Side-chain swaps in an antibody Fv against a Moraxella nonliquefaciens PIN domain-containing protein

The target, a PIN domain-containing protein, has this sequence: MYLLDTHIVIWLAQEPQKLNERLKALPLNKSIKVYFSTVNLWEVTIKKALGKADFDIDVKLLYQHLIENWYVQLPVLSRHCLLVQNLPLYHKDPFDKLIIAQTMSENFTLITKDTIISQYPNLKLF

The starting Fv, numbered sequentially along each chain, is: VH: EVQLVESGGGLVKPGGSLRLSCAASGYDIKEHSIHWVRQAPGKGLEWIGYIFPAFNNIHYNEKFKTRFTISVDKAKNSAYLQMNSLRAEDTAVYYCTRAVIRSTIFGYWGQGTLVTVSS VL: DIQMTQSPSSLSASVGDRVTITCRASEDIYDNLAWYQQKPGKVPKLLIYDADTLQTGVPSRFSGTGSGTDYTLTISSLQPEDVATYFCQQYSPYSSTFGQGTKLEIK

The two are predicted to dock like this:
């Protein structure tokens, strides 16, 4: 099972040519679930309001695109939030921390381009 | 109420071109994928391709990719199928469809527009 | 590409009969299968998706079963208004293939 980080979510909608074809084909296999987090949507909303260039996307349309392309929503649960306190302090961004915590809590594989991610012990990467 | 209305069909000679229109009402076209499907007389259904209008994500059946082009006009709430280099085997009723649940599960269909390719 | 083969190509049955139509995929399609009804002179109508889920507003006499490569549409008690051609469809996010159709008539 896989979880997308927020930049991957945005690229799937706006710039799918930047992504590996094997990544884009994952949802075709019904035995595999590829999740996006409600944190992804929240991060886009916040950073768009702050005027961040990479986040200039309509969040409602992003959500619709994810559902139409067979991605599954992962809600934030208390166990995800609580696990954040146990993470090493490699990331400052609270959105990245929570996505990493969700990935570890659910024993998923994270799909990301973030190179700092390799420093986390016991985190599965795509 | 979601409605899709095709137009622009007619008689065209082999090698000719035709543009079909799909006017959507009851929803904002940029929020859902729009698909084109055709049915030759007395034959089954054949999927042509789709667009997700909000992000201009377009996919084609390889069979049509070089001759057919899908586009949208978000302001007119309409999708289009541009067909070039038409052949006799392209004679069919052309439908626009909108998915329900997920992409390519077709719950909303237009009434279709007939394209006849004949000398 | 995935090929979809329906059988029979046509059949006749009496009102009240149980009718079955089968659809075979050239490879496993993981229950990504829909059934459509097309009445004469009308547009296709979605009946069933995900192999066994009945679309809203479709009569409960219609049902779907199957897995892997073999799928079945069943009409438990045939009604006069069920005269139609029935199509199966395999689907993915970016592509689709339809079966050739099964024409159902009343005796």
């Amino acid at each position: 099972m896989y979880l997308l980080d927020t930049h991957i979510v945005i690229w799937l909608a706006q710039e799918p040519q930047k992504l590996n074809e094997r990544l884009k084909a994952l949802p075709l296999n019904k035995s595999i679930k590829v999740y996006f987090s409600t944190v992804n949507l929240w991060e886009v909303t916040i950073k768009k309001a702050l005027g961040k260039a990479d986040f200039d996307i309509d969040v409602k349309l992003l959500y619709q695109h994810l559902i139409e392309n067979w991605y599954v929503q992962l809600p934030v649960l208390s166990r995800h939030c609580l696990l954040v306190q146990n993470l090493p302090l490699y990331h400052k961004d609270p959105f990245d921390k929570l996505i990493i915590a969700q990935t570890m809590s659910e024993n998923f594989t994270l799909i990301t381009k973030d190179t700092i991610i390799s420093q986390y012990p016991n985190l599965k990467l795509f | 109420e979601v409605q899709l209305v095709e137009s622009g069909g007619g008689l065209v000679k082999p090698g000719g071109s035709l543009r079909l229109s799909c006017a959507a009402s009851g929803y904002d076209i940029k929020e859902h994928s729009i698909h084109w499907v055709r049915q030759a007389p007395g034959k089954g259904l054949e999927w042509i391709g789709y667009i997700f209008p909000a992000f201009n994500n377009i996919h084609y059946n390889e069979k049509f990719k070089t001759r057919f082009t899908i586009s949208v006009d978000k302001a007119k709430n309409s999708a289009y199928l541009q067909m070039n280099s038409l052949r006799a085997e392209d004679t069919a009723v052309y439908y626009c469809t909108r998915a329900v649940i997920r992409s390519t599960i077709f719950g909303y269909w237009g009434q279709g527009t007939l394209v006849t390719v004949s000398s | 590409d995935i090929q979809m083969t329906q059988s029979p190509s046509s059949l006749s049955a009496s009102v009240g009969d149980r009718v079955t139509i089968t659809c075979r995929a050239s490879e496993d399609i993981y229950d990504n299968l829909a059934w459509y009804q097309q009445k004469p002179g009308k547009v296709p109508k979605l009946l069933i998706y995900d192999a066994d889920t009945l679309q809203t507003g479709v009569p409960s006499r219609f049902s779907g079963t199957g897995s892997g490569t073999d799928y079945t549409l069943t009409i438990s008690s045939l009604q006069p208004e069920d005269v139609a051609t029935y199509f199966c469809q395999q689907y993915s996010p970016y592509s689709s293939t339809f079966g050739q159709g099964t024409k159902l008539e009343i005796k």

All structures and binding effects here are computed estimates that await experimental confirmation.

The mutant bearing heavy-chain Ser33 to Asn is predicted to outperform the starting design. Serine hydrogen-bonds to target Glu68 through both backbone and side chain. Asparagine keeps the backbone bond, packs against Glu68 and hydrogen-bonds to target Asn69, probably thanks to its longer reach. This mutant becomes the incumbent, the best design so far and the base for further swaps.

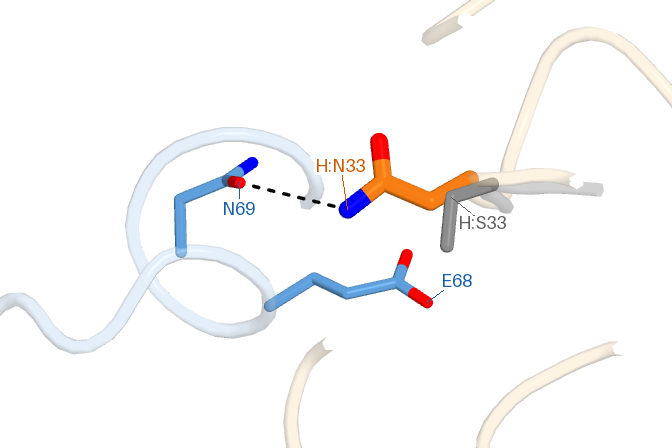
Heavy-chain Ser33 to Asn beside target Glu68 and Asn69, with the old side chain gray, the new one orange and the target blue. Here and below, any dashes link polar atoms that lie close in one sampled model; the discussion ignores those that don't recur across predictions.

With heavy-chain Phe52 to Ser and Ser103 to Asn, the binder is predicted to bind less tightly than the incumbent. Phe52 rests against target Gln64 and His65, whereas serine only grazes His65. Asn103 retains the backbone bond to target Glu68 but loses serine's packing there and its bond to target Trp70. Either swap could be responsible, and neither is kept.

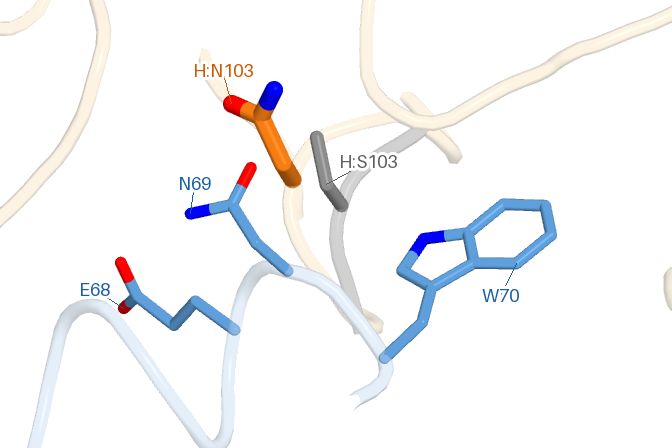
Heavy-chain Ser103 to Asn with target Glu68, Asn69 and Trp70.

Within the heavy chain, the Phe55 to Trp swap decreases predicted affinity. Both rings contact target Ala13, Gln14, Ile57, Leu61, Leu62 and His65, a largely hydrophobic patch. However, heavy-chain Phe52 loses target Gln64 and heavy-chain Ala54 loses target Leu61, suggesting that the larger ring displaces its neighbours. Phenylalanine stays.

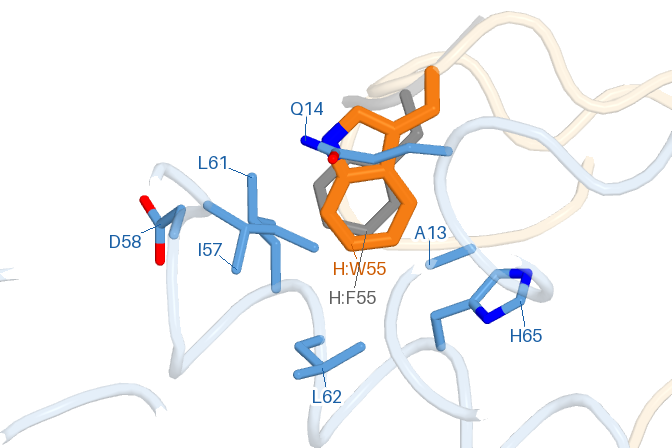
Heavy-chain Phe55 to Trp among target Ala13, Gln14, Ile57, Asp58, Leu61, Leu62 and His65.

Modelled binding under light-chain Pro93 to Leu is severely impaired. Proline lies against target Pro27, Leu28 and Trp70, and leucine keeps only Leu28. Heavy-chain Asn33 and Ser103 also lose their bonds to target Asn69 and Glu68, respectively. The bulkier side chain may fit poorly here, and the incumbent stands.

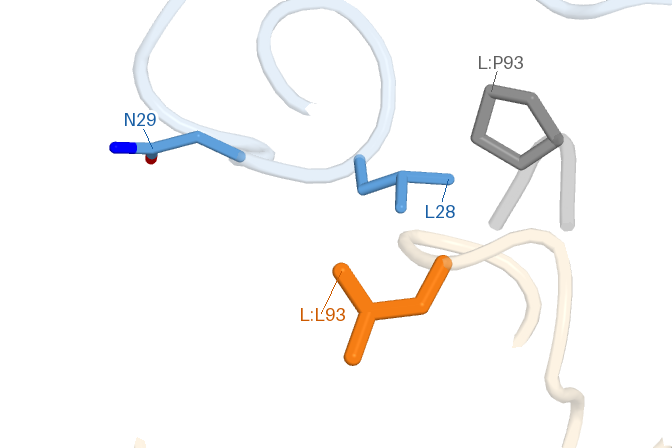
Light-chain Pro93 to Leu near target Leu28 and Asn29, with the old binder laid onto the new pose.

Here heavy-chain Phe55 to Lys is examined. Predicted binding is greatly diminished by it. The mutant yields no reliable pose, so its contacts cannot be read. Putting a charge where the ring met the target's hydrophobic patch is a plausible cause, and the swap is dropped.

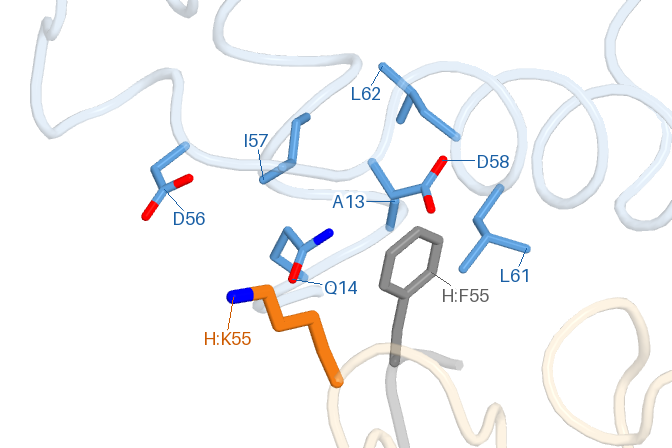
Heavy-chain Phe55 to Lys with target Ala13, Gln14, Asp56, Ile57, Asp58, Leu61 and Leu62.

The binder bearing heavy-chain Ala99 to Ile is predicted to underperform the incumbent. Alanine scarcely reaches target Glu68, while isoleucine packs against it. In exchange, heavy-chain Asn33 stops packing on Glu68 and heavy-chain Ser103 loses its bond to target Trp70. Extra bulk probably crowds this polar cluster, so alanine remains.

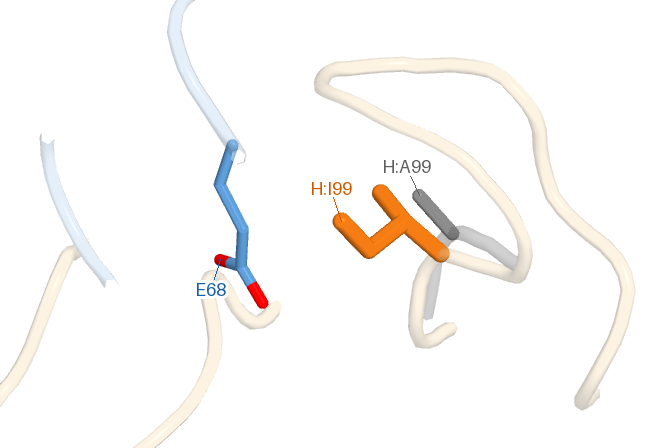
Heavy-chain Ala99 to Ile beside target Glu68.

With heavy-chain Asn33 to Asp and light-chain Ser92 to Ala, the binder is expected to bind far less tightly. Aspartate gives up asparagine's bonds to target Glu68 and Asn69 and sets a negative charge beside Glu68. Light-chain position 92 only brushes target Leu28 and Trp70 with either residue. Repulsion is the likelier explanation, though the swaps are not separated, and both are dropped.

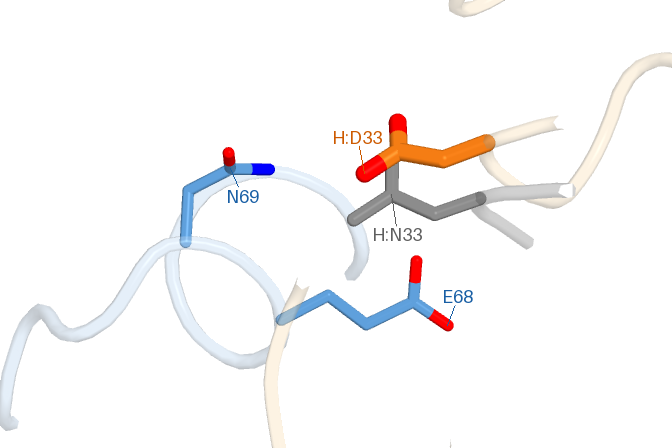
Heavy-chain Asn33 to Asp with target Glu68 and Asn69.

Within the light chain, the Tyr91 to Ile swap increases predicted affinity. Both residues pack against target Trp70, so that contact does not itself explain the gain. Light-chain Asn32 gains a hydrogen bond to the backbone of target Leu28, and light-chain Pro93 trades target Pro27 for Asn69. The smaller side chain may let these loops settle differently. This mutant becomes the incumbent.

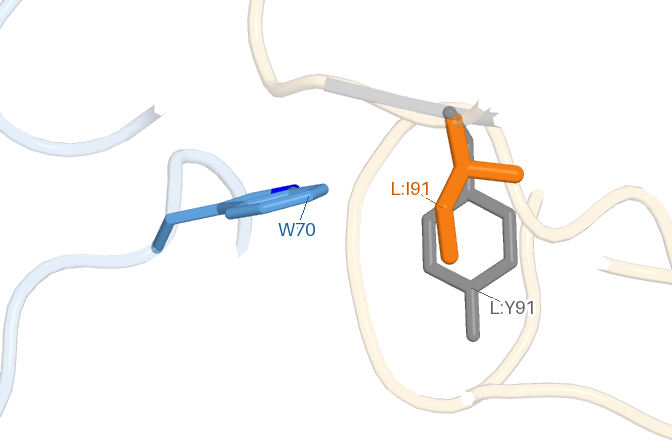
Light-chain Tyr91 to Ile against target Trp70.

Modelled binding under light-chain Ser92 to Gly and Pro93 to Ser is improved. Where Ser92 made only glancing contact, glycine hydrogen-bonds to target Trp70 through its backbone. Ser93 keeps proline's packing on target Asn69 and Trp70 but releases Leu28. Light-chain Ile2 and Ile29 now meet target Lys30, although heavy-chain Glu31 loses its salt bridge to target Lys60. A more flexible loop may fit more closely, but neither swap can be credited alone. Both enter the incumbent.

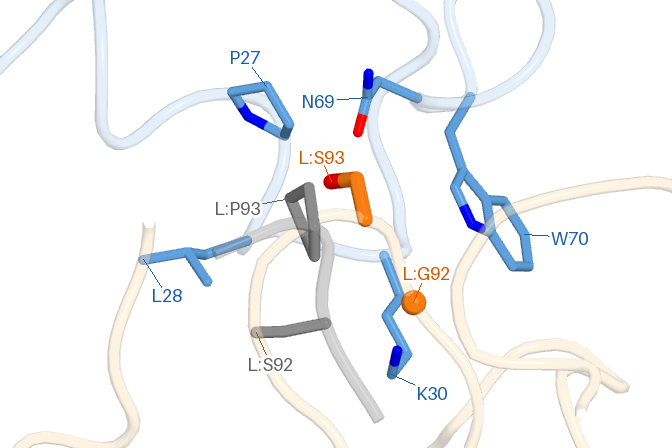
Light-chain Ser92 to Gly and Pro93 to Ser with target Pro27, Leu28, Lys30, Asn69 and Trp70.

Here heavy-chain Arg102 to Val is examined. Predicted binding is sharply diminished by it. Valine packs on target Trp70 as arginine does, but heavy-chain Ser103 loses its backbone bonds to target Glu68 and Trp70, and heavy-chain Asn33 its bond to target Asn69. The long arginine side chain may help position the loop, and it stays.

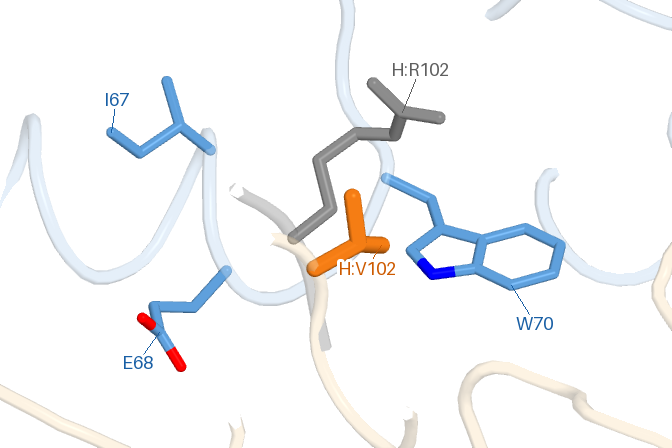
Heavy-chain Arg102 to Val near target Ile67, Glu68 and Trp70.

The binder bearing light-chain Gly92 to Thr is predicted to fall far short of the incumbent. Threonine packs on target Leu28 but forfeits glycine's backbone bond to target Trp70. Heavy-chain Ser103 also loses its Trp70 bond, and light-chain Gln90 its bond to target Lys30. A branched side chain probably disfavors the loop shape that glycine permits, so glycine is retained.

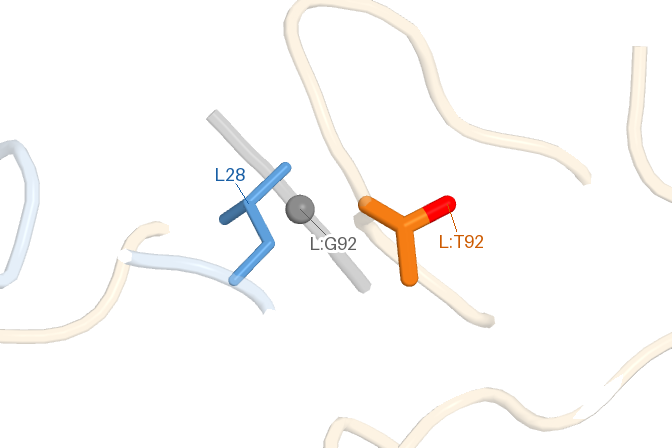
Light-chain Gly92 to Thr beside target Leu28, with the old binder laid onto the new pose.

With heavy-chain Ser103 to Leu, the binder is expected to bind much less tightly. Serine's backbone bonds to target Glu68 and Trp70 give way to packing on target His65 and Asn69. The pose shifts, and heavy-chain His32 and Asn33 lose their bonds to Glu68. There seems to be little room for anything larger than serine, and the swap is dropped.

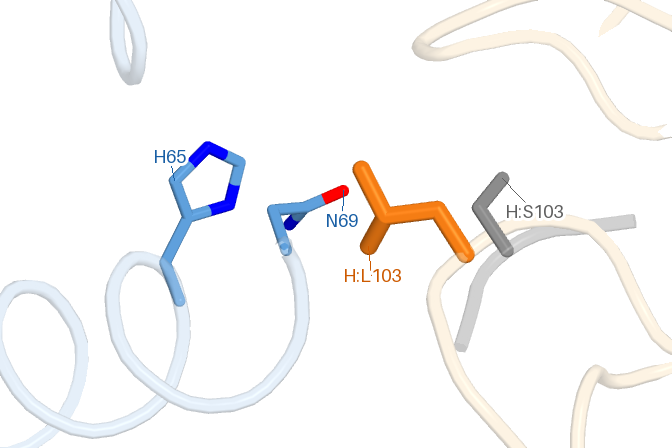
Heavy-chain Ser103 to Leu with target His65 and Asn69, the old binder laid onto the new pose.

Within the heavy chain, the Lys30 to Met swap leaves predicted affinity about the same. Both side chains merely skim target Leu61, consistent with a peripheral position. Heavy-chain Glu31 regains its salt bridge to target Lys60 without evident benefit. The incumbent keeps lysine.

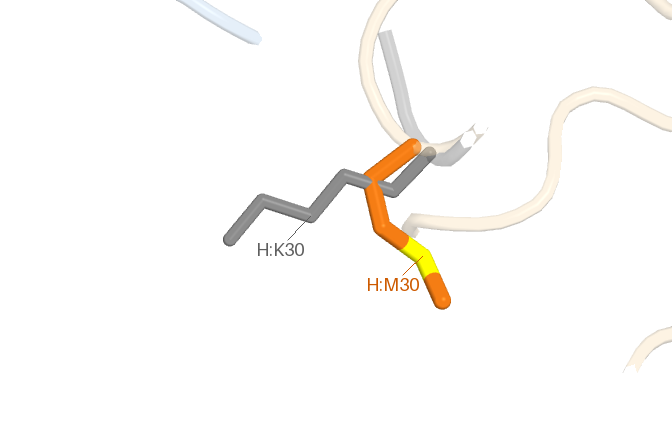
Heavy-chain Lys30 to Met, with no target residue close enough to be drawn.

Modelled binding under heavy-chain Phe55 to Tyr and Arg102 to Ser is badly impaired. Tyrosine keeps most of phenylalanine's packing and hydrogen-bonds to the backbones of target Asp58 and Leu62, but loses target His65. Ser102 hardly reaches target Trp70, against which arginine packs. As with Val102, heavy-chain Asn33 loses its bond to target Asn69. Removing arginine may account for much of the drop, but tyrosine is not tested alone. Neither swap is kept.

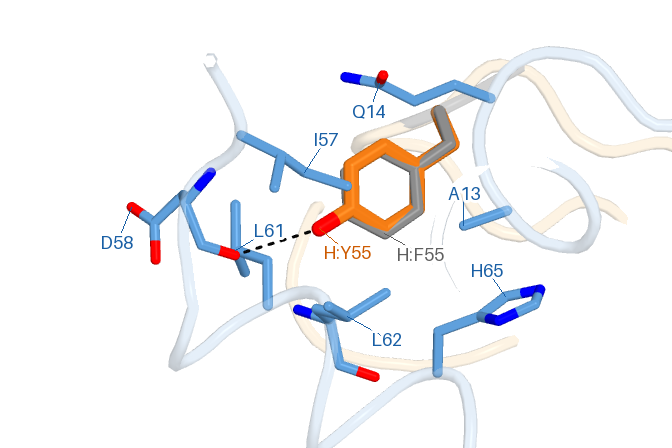
Heavy-chain Phe55 to Tyr among target Ala13, Gln14, Ile57, Asp58, Leu61, Leu62 and His65.

Here heavy-chain His32 to Glu and Phe52 to Tyr are examined. Predicted binding is greatly diminished by the pair. Histidine's hydrogen bond to target Glu68 is replaced by a close approach of like charges, while Tyr52 keeps target His65 but loses Gln64. The pose shifts, and heavy-chain Asn33 loses its hold on target Glu68 and Asn69. Repulsion is a likely contributor, though tyrosine may share the blame. The incumbent stands.

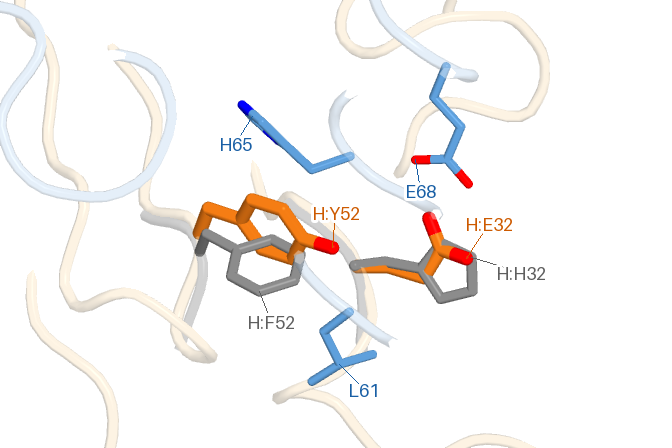
Heavy-chain His32 to Glu and Phe52 to Tyr with target Leu61, His65 and Glu68, the old binder laid onto the new pose.

The best design carries heavy-chain Ser33 to Asn with light-chain Tyr91 to Ile, Ser92 to Gly and Pro93 to Ser. It is predicted to bind far better than the start, with a confidently modelled interface.

Its sequence is: VH: EVQLVESGGGLVKPGGSLRLSCAASGYDIKEHNIHWVRQAPGKGLEWIGYIFPAFNNIHYNEKFKTRFTISVDKAKNSAYLQMNSLRAEDTAVYYCTRAVIRSTIFGYWGQGTLVTVSS VL: DIQMTQSPSSLSASVGDRVTITCRASEDIYDNLAWYQQKPGKVPKLLIYDADTLQTGVPSRFSGTGSGTDYTLTISSLQPEDVATYFCQQIGSYSSTFGQGTKLEIK

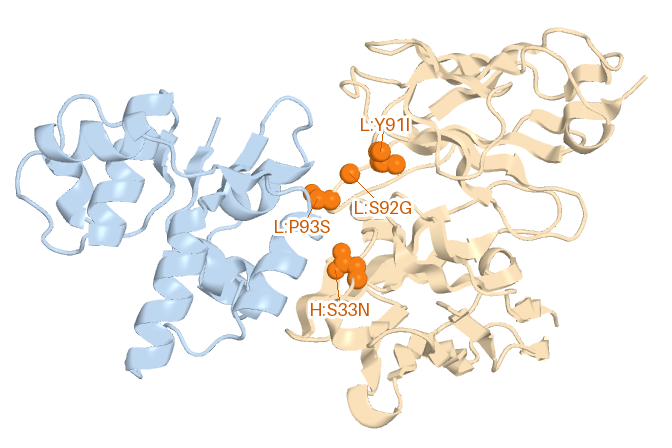
The final complex, with the target pale blue, the binder pale orange and the side chains that differ from the start as orange spheres.

Around target Glu68 and Asn69, the predictions favor hydrogen-bonding partners without negative charge: heavy-chain His32, Asn33 and a compact Ser103, with a small Ala99 leaving room. On the patch around target Ile57, Leu61 and Leu62, they favor heavy-chain Phe55 over tryptophan or lysine. Heavy-chain Phe52 covers the adjoining target Gln64 and His65, though it is only ever swapped alongside another residue.

At target Trp70, the predictions favor long heavy-chain Arg102 and the light-chain run of Ile91, Gly92 and Ser93, which combines packing with a backbone hydrogen bond. They disfavor acids at heavy-chain 32 and 33, short replacements at heavy-chain 102, and added bulk at heavy-chain 99 and 103 or light-chain 92 and 93. Throughout, a new local contact tends not to pay when it costs the hydrogen bonds to target Glu68, Asn69 and Trp70.